Student: The target is ABC-three component system middle component 1 from Klebsiella pneumoniae: MLNEFIKQAIEDHHFIKIESTSDNIHFFKKEKDALRRYIITYRTDKLEDASSINEITINNTPTELLEAPAFAKNTDLIIVFQLDKLSNYKQYEKSIFDIEENAYHFKKYVLYYSTEENQLISGKNFNNL

The starting antibody Fv, with heavy (HC) and light (LC) chains each numbered sequentially, is: VH: EVKLLESGPGLVAPSESLSITCTISGFSFTNIFISWIRQPPGKGLEWLGVIYSQSITLFNSLFKSRLSITRDNSKSQVFLEMDSLQTDDTAMYYCAKIENLTYFDYWGQGTSVTVSS VL: EIVMTQSPKFMSTSIGDRVNITCKATQNIEDELTWYQQKPGQSPQALIFLADNRYTGVPARFTGSGSGTDFTLTINNVKSEDLADYFCLQSYQPPRTFGSGTKLEIK

Predicted complex (target, then binder):
């Protein structure tokens, strides 16, 4: 399952999952000495605009993270977007671009996939986590 | 244009409670995070807290036991409540919009609150 | 909490002068510093955010510099409308804290 693949890749880069009550929004942290990095994963089959995505993720963010030094600046938000087919990417291309160019709160990345075409990641590099 | 307007009681007796309303217009309210800041006469600014959503608030620990911040999205309003007022709670009270979780880009004009018997 | 120490507390200057106002943080706050101007009888207005970025509509004669613990607001070619109190704000971690302020007077 793609969600487990993404979770494993994040944990392989030494991030630890933070307990969360959400089924589709998960939080990961990597804090050592002066290094502070956070990852939010948001799984959706409906691609909202950047403003709605920001609100949904903040509303589900544990208070301990909101209190962390420079939280927004140190956070990458990964939107995991499920398509019916990869050929449908074209109709979402503008929306994906607008989301990834929105720097409000978090740096955002859209990972899209189709279970039919078994293609997991379109142009994103997990090695940079 | 984004506008914020505070409305409060003006005069409050010691040991009583304070309630101030911030009304927001000119922006989608559900995308706005609001902080409360106060300025005692002749003194600097003090951050009181922030509301991100109806369920997520963060308070300055110095005031946490006495503060409540709530919002009503249908009225585009944010509310500050503070209990057990003392004379040193006399100040100008502001609501302000947070930009990028960093700084306050829009401020209300403030409402003066005097705590006196 | 992070304490922001501003200096000077008061400054009297002449039109056309250059003015420097400093803020020092008790710990490293990276670039998470904002400068505000508060004219008499008004609420604060943002001048500089993230240490050195001018807010929209702010004249180029206002510049910010610094990082870490030491920050400076520079006002070049001071004008009469610059009569105000100036504050820094750290947003590195809660509670957000302001500097004590600098009152700028124009001779």
């Amino acid at each position: 399952m793609l969600n487990e693949f993404i979770k494993q890749a994040i944990e392989d880069h030494h991030f630890i999952k933070i307990e969360s009550t959400s089924d589709n929004i998960h939080f990961f942290k990597k804090e050592k000495d002066a290094l502070r990095r956070y990852i939010i994963t948001y799984r959706t089959d409906k691609l909202e605009d950047a403003s709605s995505i920001n609100e949904i993720t903040i509303n589900n963010t544990p208070t301990e993270l909101l209190e962390a030094p420079a939280f927004a600046k140190n956070t990458d938000l990964i939107i995991v977007f499920q398509l019916d087919k990869l050929s449908n990417y074209k109709q979402y291309e503008k929306s994906i671009f607008d989301i990834e160019e929105n720097a409000y709160h978090f740096k955002k990345y859209v990972l899209y996939y189709s279970t039919e075409e078994n293609q997991l990641i379109s142009g994103k590099n997990f090695n940079n986590l | 244009e984004v506008k914020l307007l505070e409305s409060g009681p003006g005069l409050v007796a010691p040991s009583e409670s304070l309630s101030i309303t911030c009304t927001i217009s000119g922006f989608s309210f559900t995308n706005i995070f609001i902080s409360w800041i106060r300025q005692p006469p002749g003194k600097g600014l003090e951050w009181l807290g922030v509301i991100y959503s109806q369920s997520i608030t963060l308070f300055n620990s110095l005031f946490k036991s006495r503060l409540s911040i709530t919002r009503d999205n249908s009225k585009s309003q944010v509310f500050l409540e503070m209990d057990s007022l003392q004379t040193d709670d006399t100040a100008m009270y502001y609501c302000a919009k947070i930009e990028n979780l960093t700084y306050f880009d829009y401020w209300g004009q403030g409402t003066s609150v005097t705590v006196s018997s | 909490e992070i304490v922001m120490t501003q200096s000077p507390k008061f400054m009297s200057t002449s039109i056309g002068d250059r003015v420097n106002i400093t803020c020092k943080a008790t710990q490293n706050i990276e670039d998470e510093l904002t400068w505000y101007q508060q004219k008499p009888g008004q609420s604060p207005q943002a001048l500089i955010f993230l240490a050195d970025n001018r807010y929209t509509g702010v004249p180029a004669r206002f510049t910010g510099s610094g990082s870490g613990t030491d920050f400076t607001l520079t006002i070049n070619n001071v004008k009469s409308e610059d009569l105000a109190d100036y504050f820094c704000l750290q947003s590195y971690q809660p509670p957000r804290t302001f500097g004590s302020g600098t009152k700028l007077e124009i001779k």

Tutor: All structures and outcomes here are computed, and none is confirmed by experiment.

Student: In the first round, do HC L58→Y, HC L101→I and LC E32→G do anything to binding?

Tutor: Yes, they're predicted to weaken it. Originally, HC L58 rests against target E67, and HC L101 against target A72 and H105. The variant can't be placed reliably, so the cause is unclear.

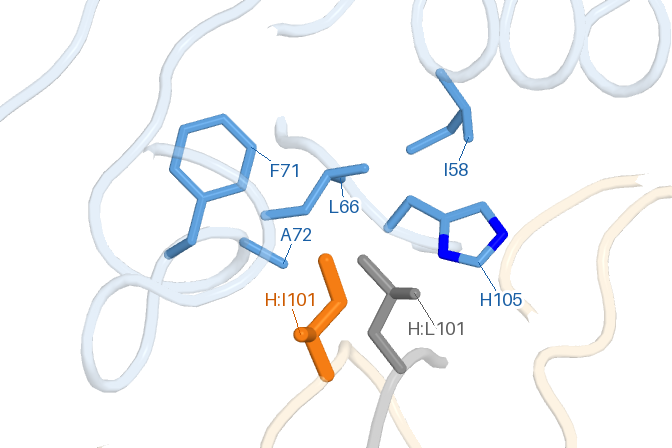
HC L101→I near target I58, A72 and H105, with the old side chain gray, the new one orange and target residues blue. These views use one predicted model apiece and draw its polar contacts as dashes; the text goes by what most predictions agree on, which may be fewer bonds.

Student: Is binding gained or reduced with HC L58→H and LC E32→W?

Tutor: Reduced, in the prediction, so the start remains the current lead. LC E32 grazes target A70 and K73. A bulky, neutral tryptophan may suit that lysine less than an acid does, but no dependable structure shows this.

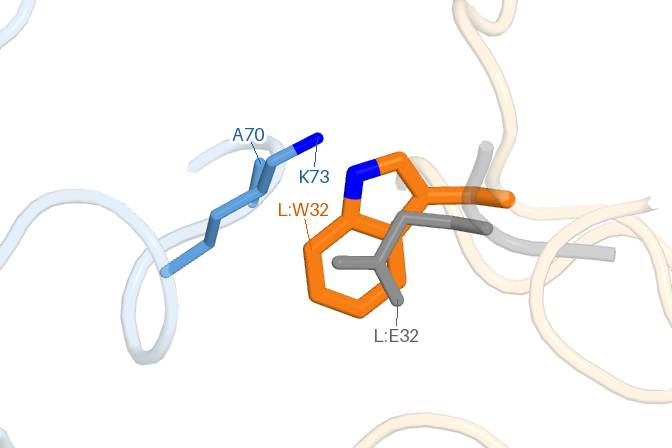
LC E32→W beside target A70 and K73.

Student: Is the effect of HC I56→Q and LC P94→F on affinity positive, negative or null?

Tutor: Positive, as modelled, and both carry forward. HC I56 lay against target N59; glutamine's amide instead hydrogen-bonds to the backbone of target T61. LC F94 contacts target E67 as proline did, and HC L58 picks up target T63. The new bond plausibly helps, though neither mutation is tested alone.

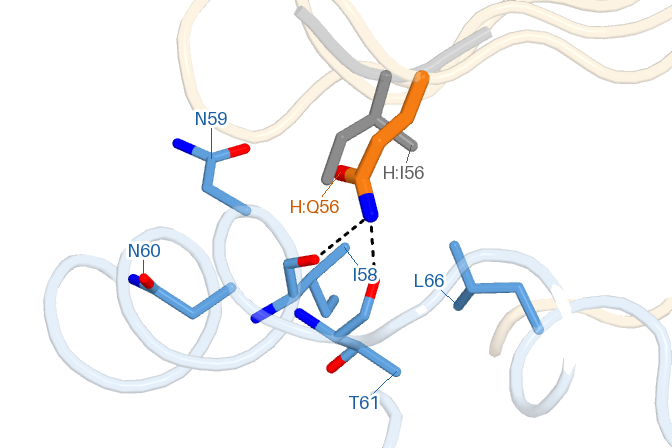
HC I56→Q near target N59, T61 and L66.

Student: Are HC N31→Q, HC L101→V and LC Y92→H an upgrade over the current lead?

Tutor: No, a predicted downgrade. In the lead, HC N31 hydrogen-bonds to target S51, HC L101 nestles among target I58, A72, H105 and F106, and LC Y92 covers target P69 and A70. Smaller side chains might loosen those last two patches, but the variant's placement is uncertain.

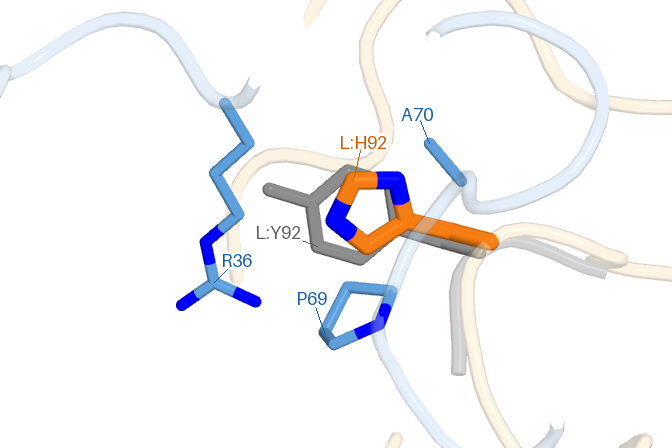
LC Y92→H near target R36, P69 and A70.

Student: Briefly: HC T30→H with HC L58→H, and binding?

Tutor: Essentially no predicted effect, so neither is kept. HC position 30 still only brushes target E55. HC H58 and HC Y52 gain hydrogen bonds to target E67, while HC Q56 and LC Y92 lose theirs to the target backbone. These changes may cancel.

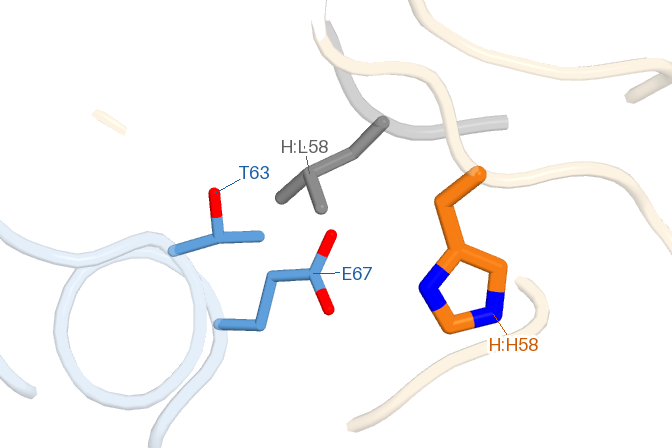
HC L58→H beside target T63 and E67.

Student: Is the variant with HC N31→R, HC S53→T and HC Q54→G predicted to bind more strongly?

Tutor: Yes, it appears to, and it becomes the current lead. HC R31 trades asparagine's hydrogen bond to target S51 for packing there, a hydrogen bond to target S52 and a salt bridge with target E55. HC positions 53 and 54, previously hardly engaged, now both hydrogen-bond to target N59, glycine through its backbone. LC E32 also pairs with target K73. Arginine's reach and glycine's flexibility may both suit this helix.

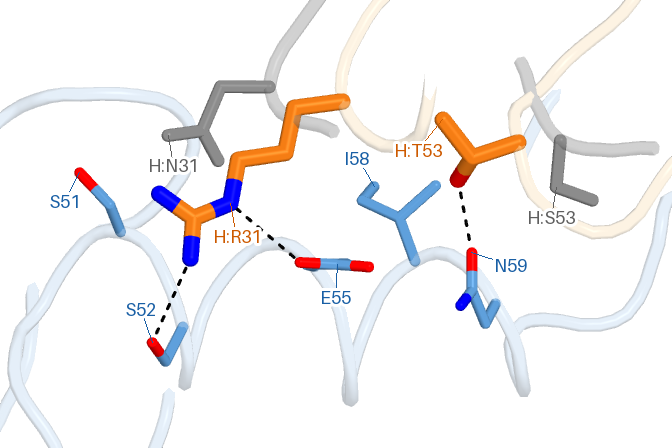
HC N31→R and HC S53→T near target S51, S52, E55 and N59.

Student: Do HC T30→S, HC T57→A and LC Q93→K change binding at all?

Tutor: Yes, they weaken predicted binding sharply. Both threonines were peripheral, and LC K93 still touches target P69. Elsewhere, though, HC R31 loses its salt bridge and HC Q56 leaves target L66. The damage may be indirect, or positive charge may be unwelcome at LC position 93.

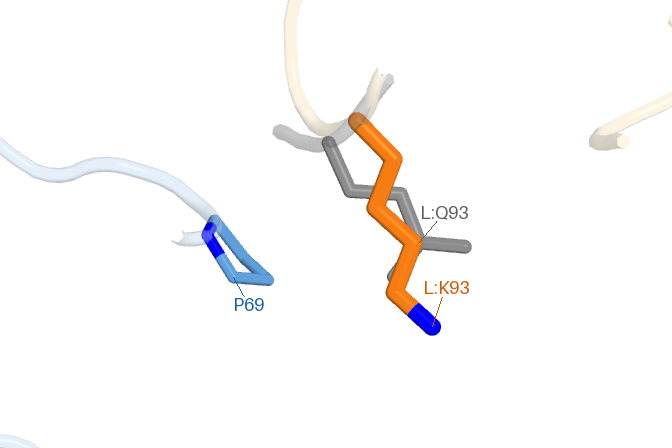
LC Q93→K beside target P69.

Student: Is binding gained or reduced with HC L101→S and LC Q93→I?

Tutor: Greatly reduced, by prediction, with no trustworthy arrangement of the complex. Small, polar serine probably can't replace leucine's packing against target I58, A72 and H105, although the LC mutation beside target P69 could share the blame.

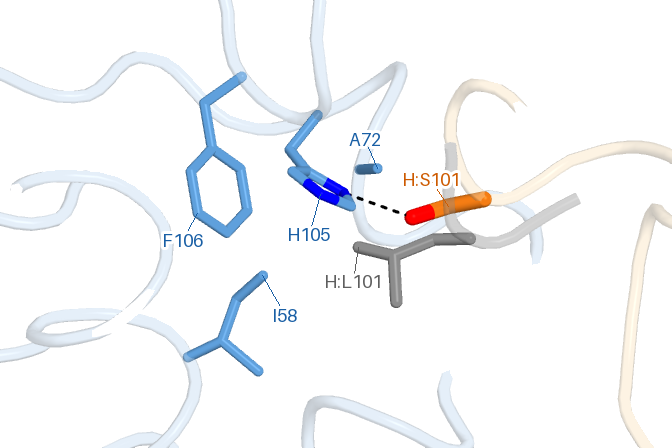
HC L101→S among target I58, A72, H105 and F106.

Student: Is the effect of HC R31→N, HC Y52→F and HC G54→S positive, negative or null?

Tutor: Negative for computed affinity. HC F52 keeps the ring contact with target L66, but HC N31 lacks arginine's bonds to target S52 and E55, and HC S54 loses the backbone bond to target N59. Those losses seem to outweigh new contacts elsewhere.

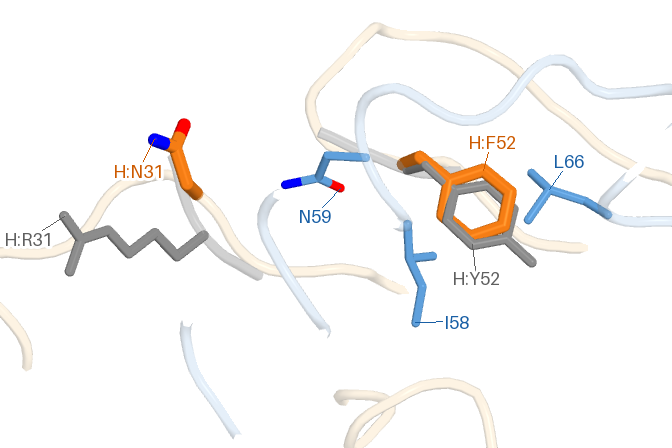
HC R31→N and HC Y52→F near target I58, N59 and L66, with the old binder laid onto the new pose.

Student: Are HC F33→H, LC Y92→F and LC Q93→E an upgrade?

Tutor: Yes, a large predicted upgrade, and all three are kept. The contacts don't explain it: HC H33 still meets target I58, LC F92 target P69 and A70, and LC E93 target P69. Extra negative charge might complement target K73, but no new salt bridge appears.

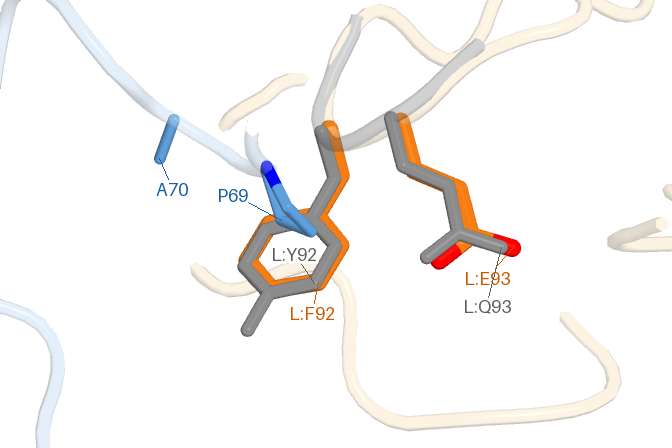
LC Y92→F and LC Q93→E beside target P69 and A70.

Student: Briefly: HC Q56→V, HC L58→I and LC E93→Q, and binding?

Tutor: They're expected to impair it severely. HC V56 still touches target L66, but its side chain can't make glutamine's hydrogen bonds to the backbone of target I58 and T61. HC I58 shifts from target T63 toward L66, and LC Q93 stays on target P69, now uncharged. Lost bonds and lost charge could both matter.

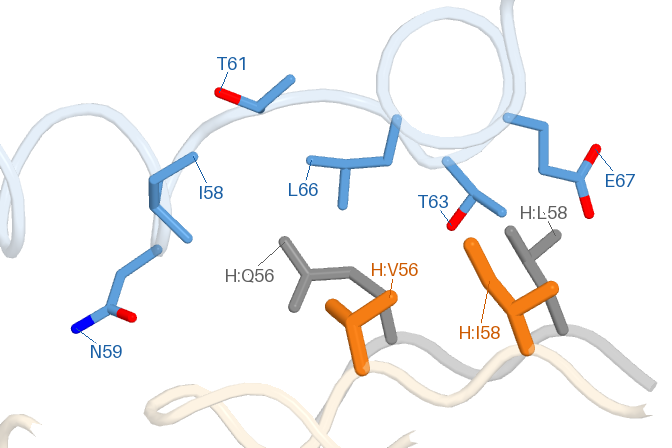
HC Q56→V and HC L58→I near target I58, T61, L66 and E67.

Student: Does the variant with HC T53→S, HC Q56→K and LC E32→Q bind more strongly in the model?

Tutor: No, it's predicted to bind far more weakly. HC S53 keeps the bond to target N59. HC K56 holds target T61 but loses I58 and L66, while neutral LC Q32 touches target A70 and gives up the salt bridge to target K73. The latter two mutations look the likelier causes.

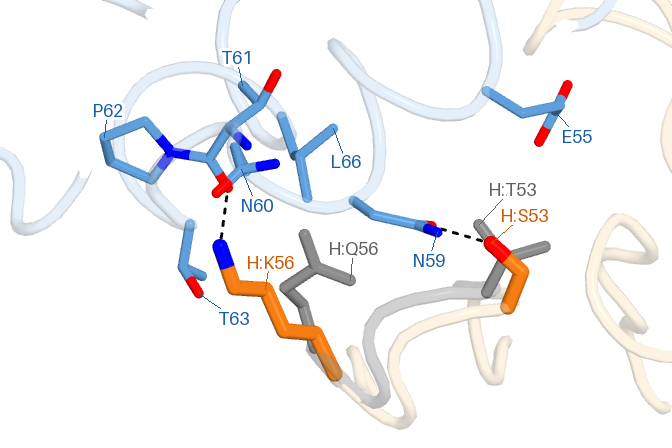
HC Q56→K and HC T53→S near target N59, T61 and L66.

Student: Do HC G54→N, HC Q56→Y and LC F94→H do anything to binding?

Tutor: Yes, modelled binding drops steeply. The HC mutations replace residues bonded to target I58, N59 and T61, and the LC mutation alters the ring against target E67. Bulkier residues might crowd the HC loop, but the new geometry is too uncertain to tell.

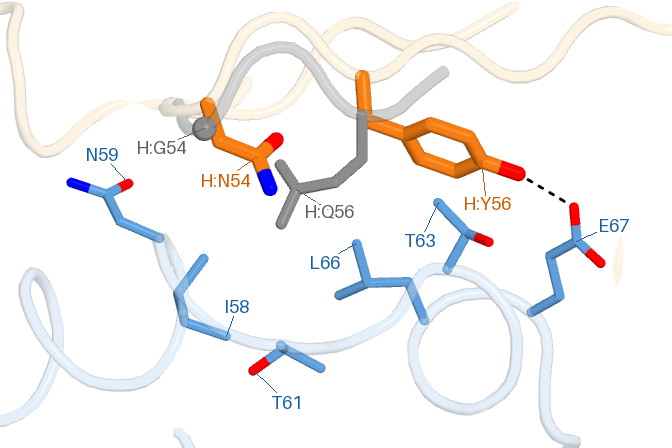
HC Q56→Y and HC G54→N near target I58, N59 and T61.

Student: Is binding gained or reduced in the round with HC Q56→H, LC F92→M and LC F94→K?

Tutor: Much reduced, according to the prediction, so the lead stands. Histidine may miss glutamine's bonds to the target backbone, and the LC loses its rings against target E67, P69 and A70. Without a credible pose, that remains inference.

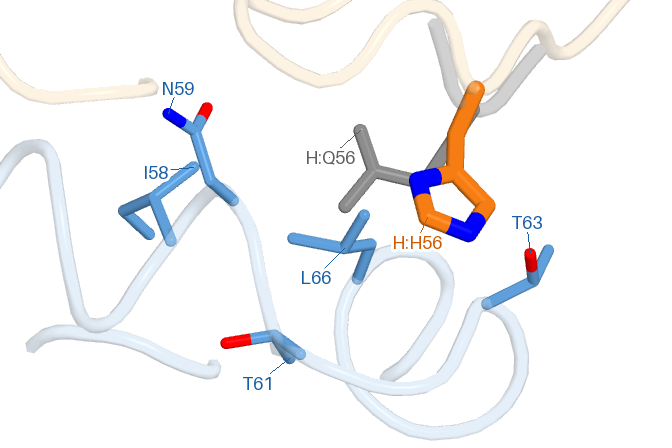
HC Q56→H near target I58, T61 and L66.

Student: Which design is best overall?

Tutor: The one carrying HC N31→R, F33→H, S53→T, Q54→G and I56→Q, with LC Y92→F, Q93→E and P94→F. Its predicted binding is far better than the start's, with moderate confidence in the interface: VH: EVKLLESGPGLVAPSESLSITCTISGFSFTRIHISWIRQPPGKGLEWLGVIYTGSQTLFNSLFKSRLSITRDNSKSQVFLEMDSLQTDDTAMYYCAKIENLTYFDYWGQGTSVTVSS VL: EIVMTQSPKFMSTSIGDRVNITCKATQNIEDELTWYQQKPGQSPQALIFLADNRYTGVPARFTGSGSGTDFTLTINNVKSEDLADYFCLQSFEFPRTFGSGTKLEIK

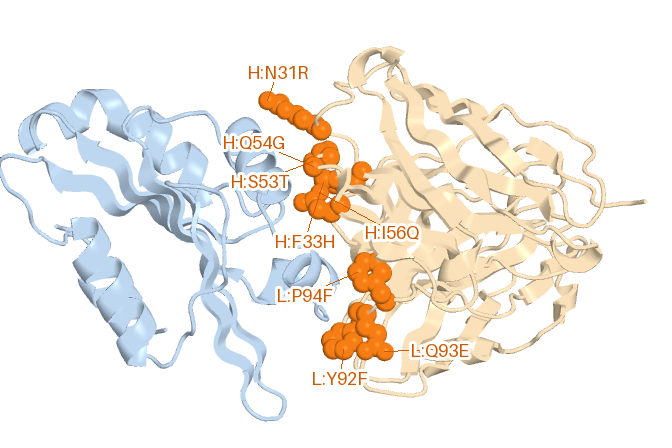
The final complex, with the target pale blue, the binder pale orange and mutated side chains as orange spheres.

Student: So what does this target want from a binder?

Tutor: Along target S51 to T61, the predictions favor polar partners: arginine at HC 31 for target E55, threonine and glycine at HC 53 and 54 for target N59, and glutamine at HC 56 for the backbone. For packing, they favor leucine at HC 101 against target I58 and H105, and rings at HC 33 and 52 and LC 92 and 94. They also favor acids at LC 30 to 32 around target K73, and perhaps at LC 93.

They argue against replacing HC Q56, shrinking HC L101 or removing the charge at LC 32 or 93. Since the mutations came in groups, each single-position preference is tentative.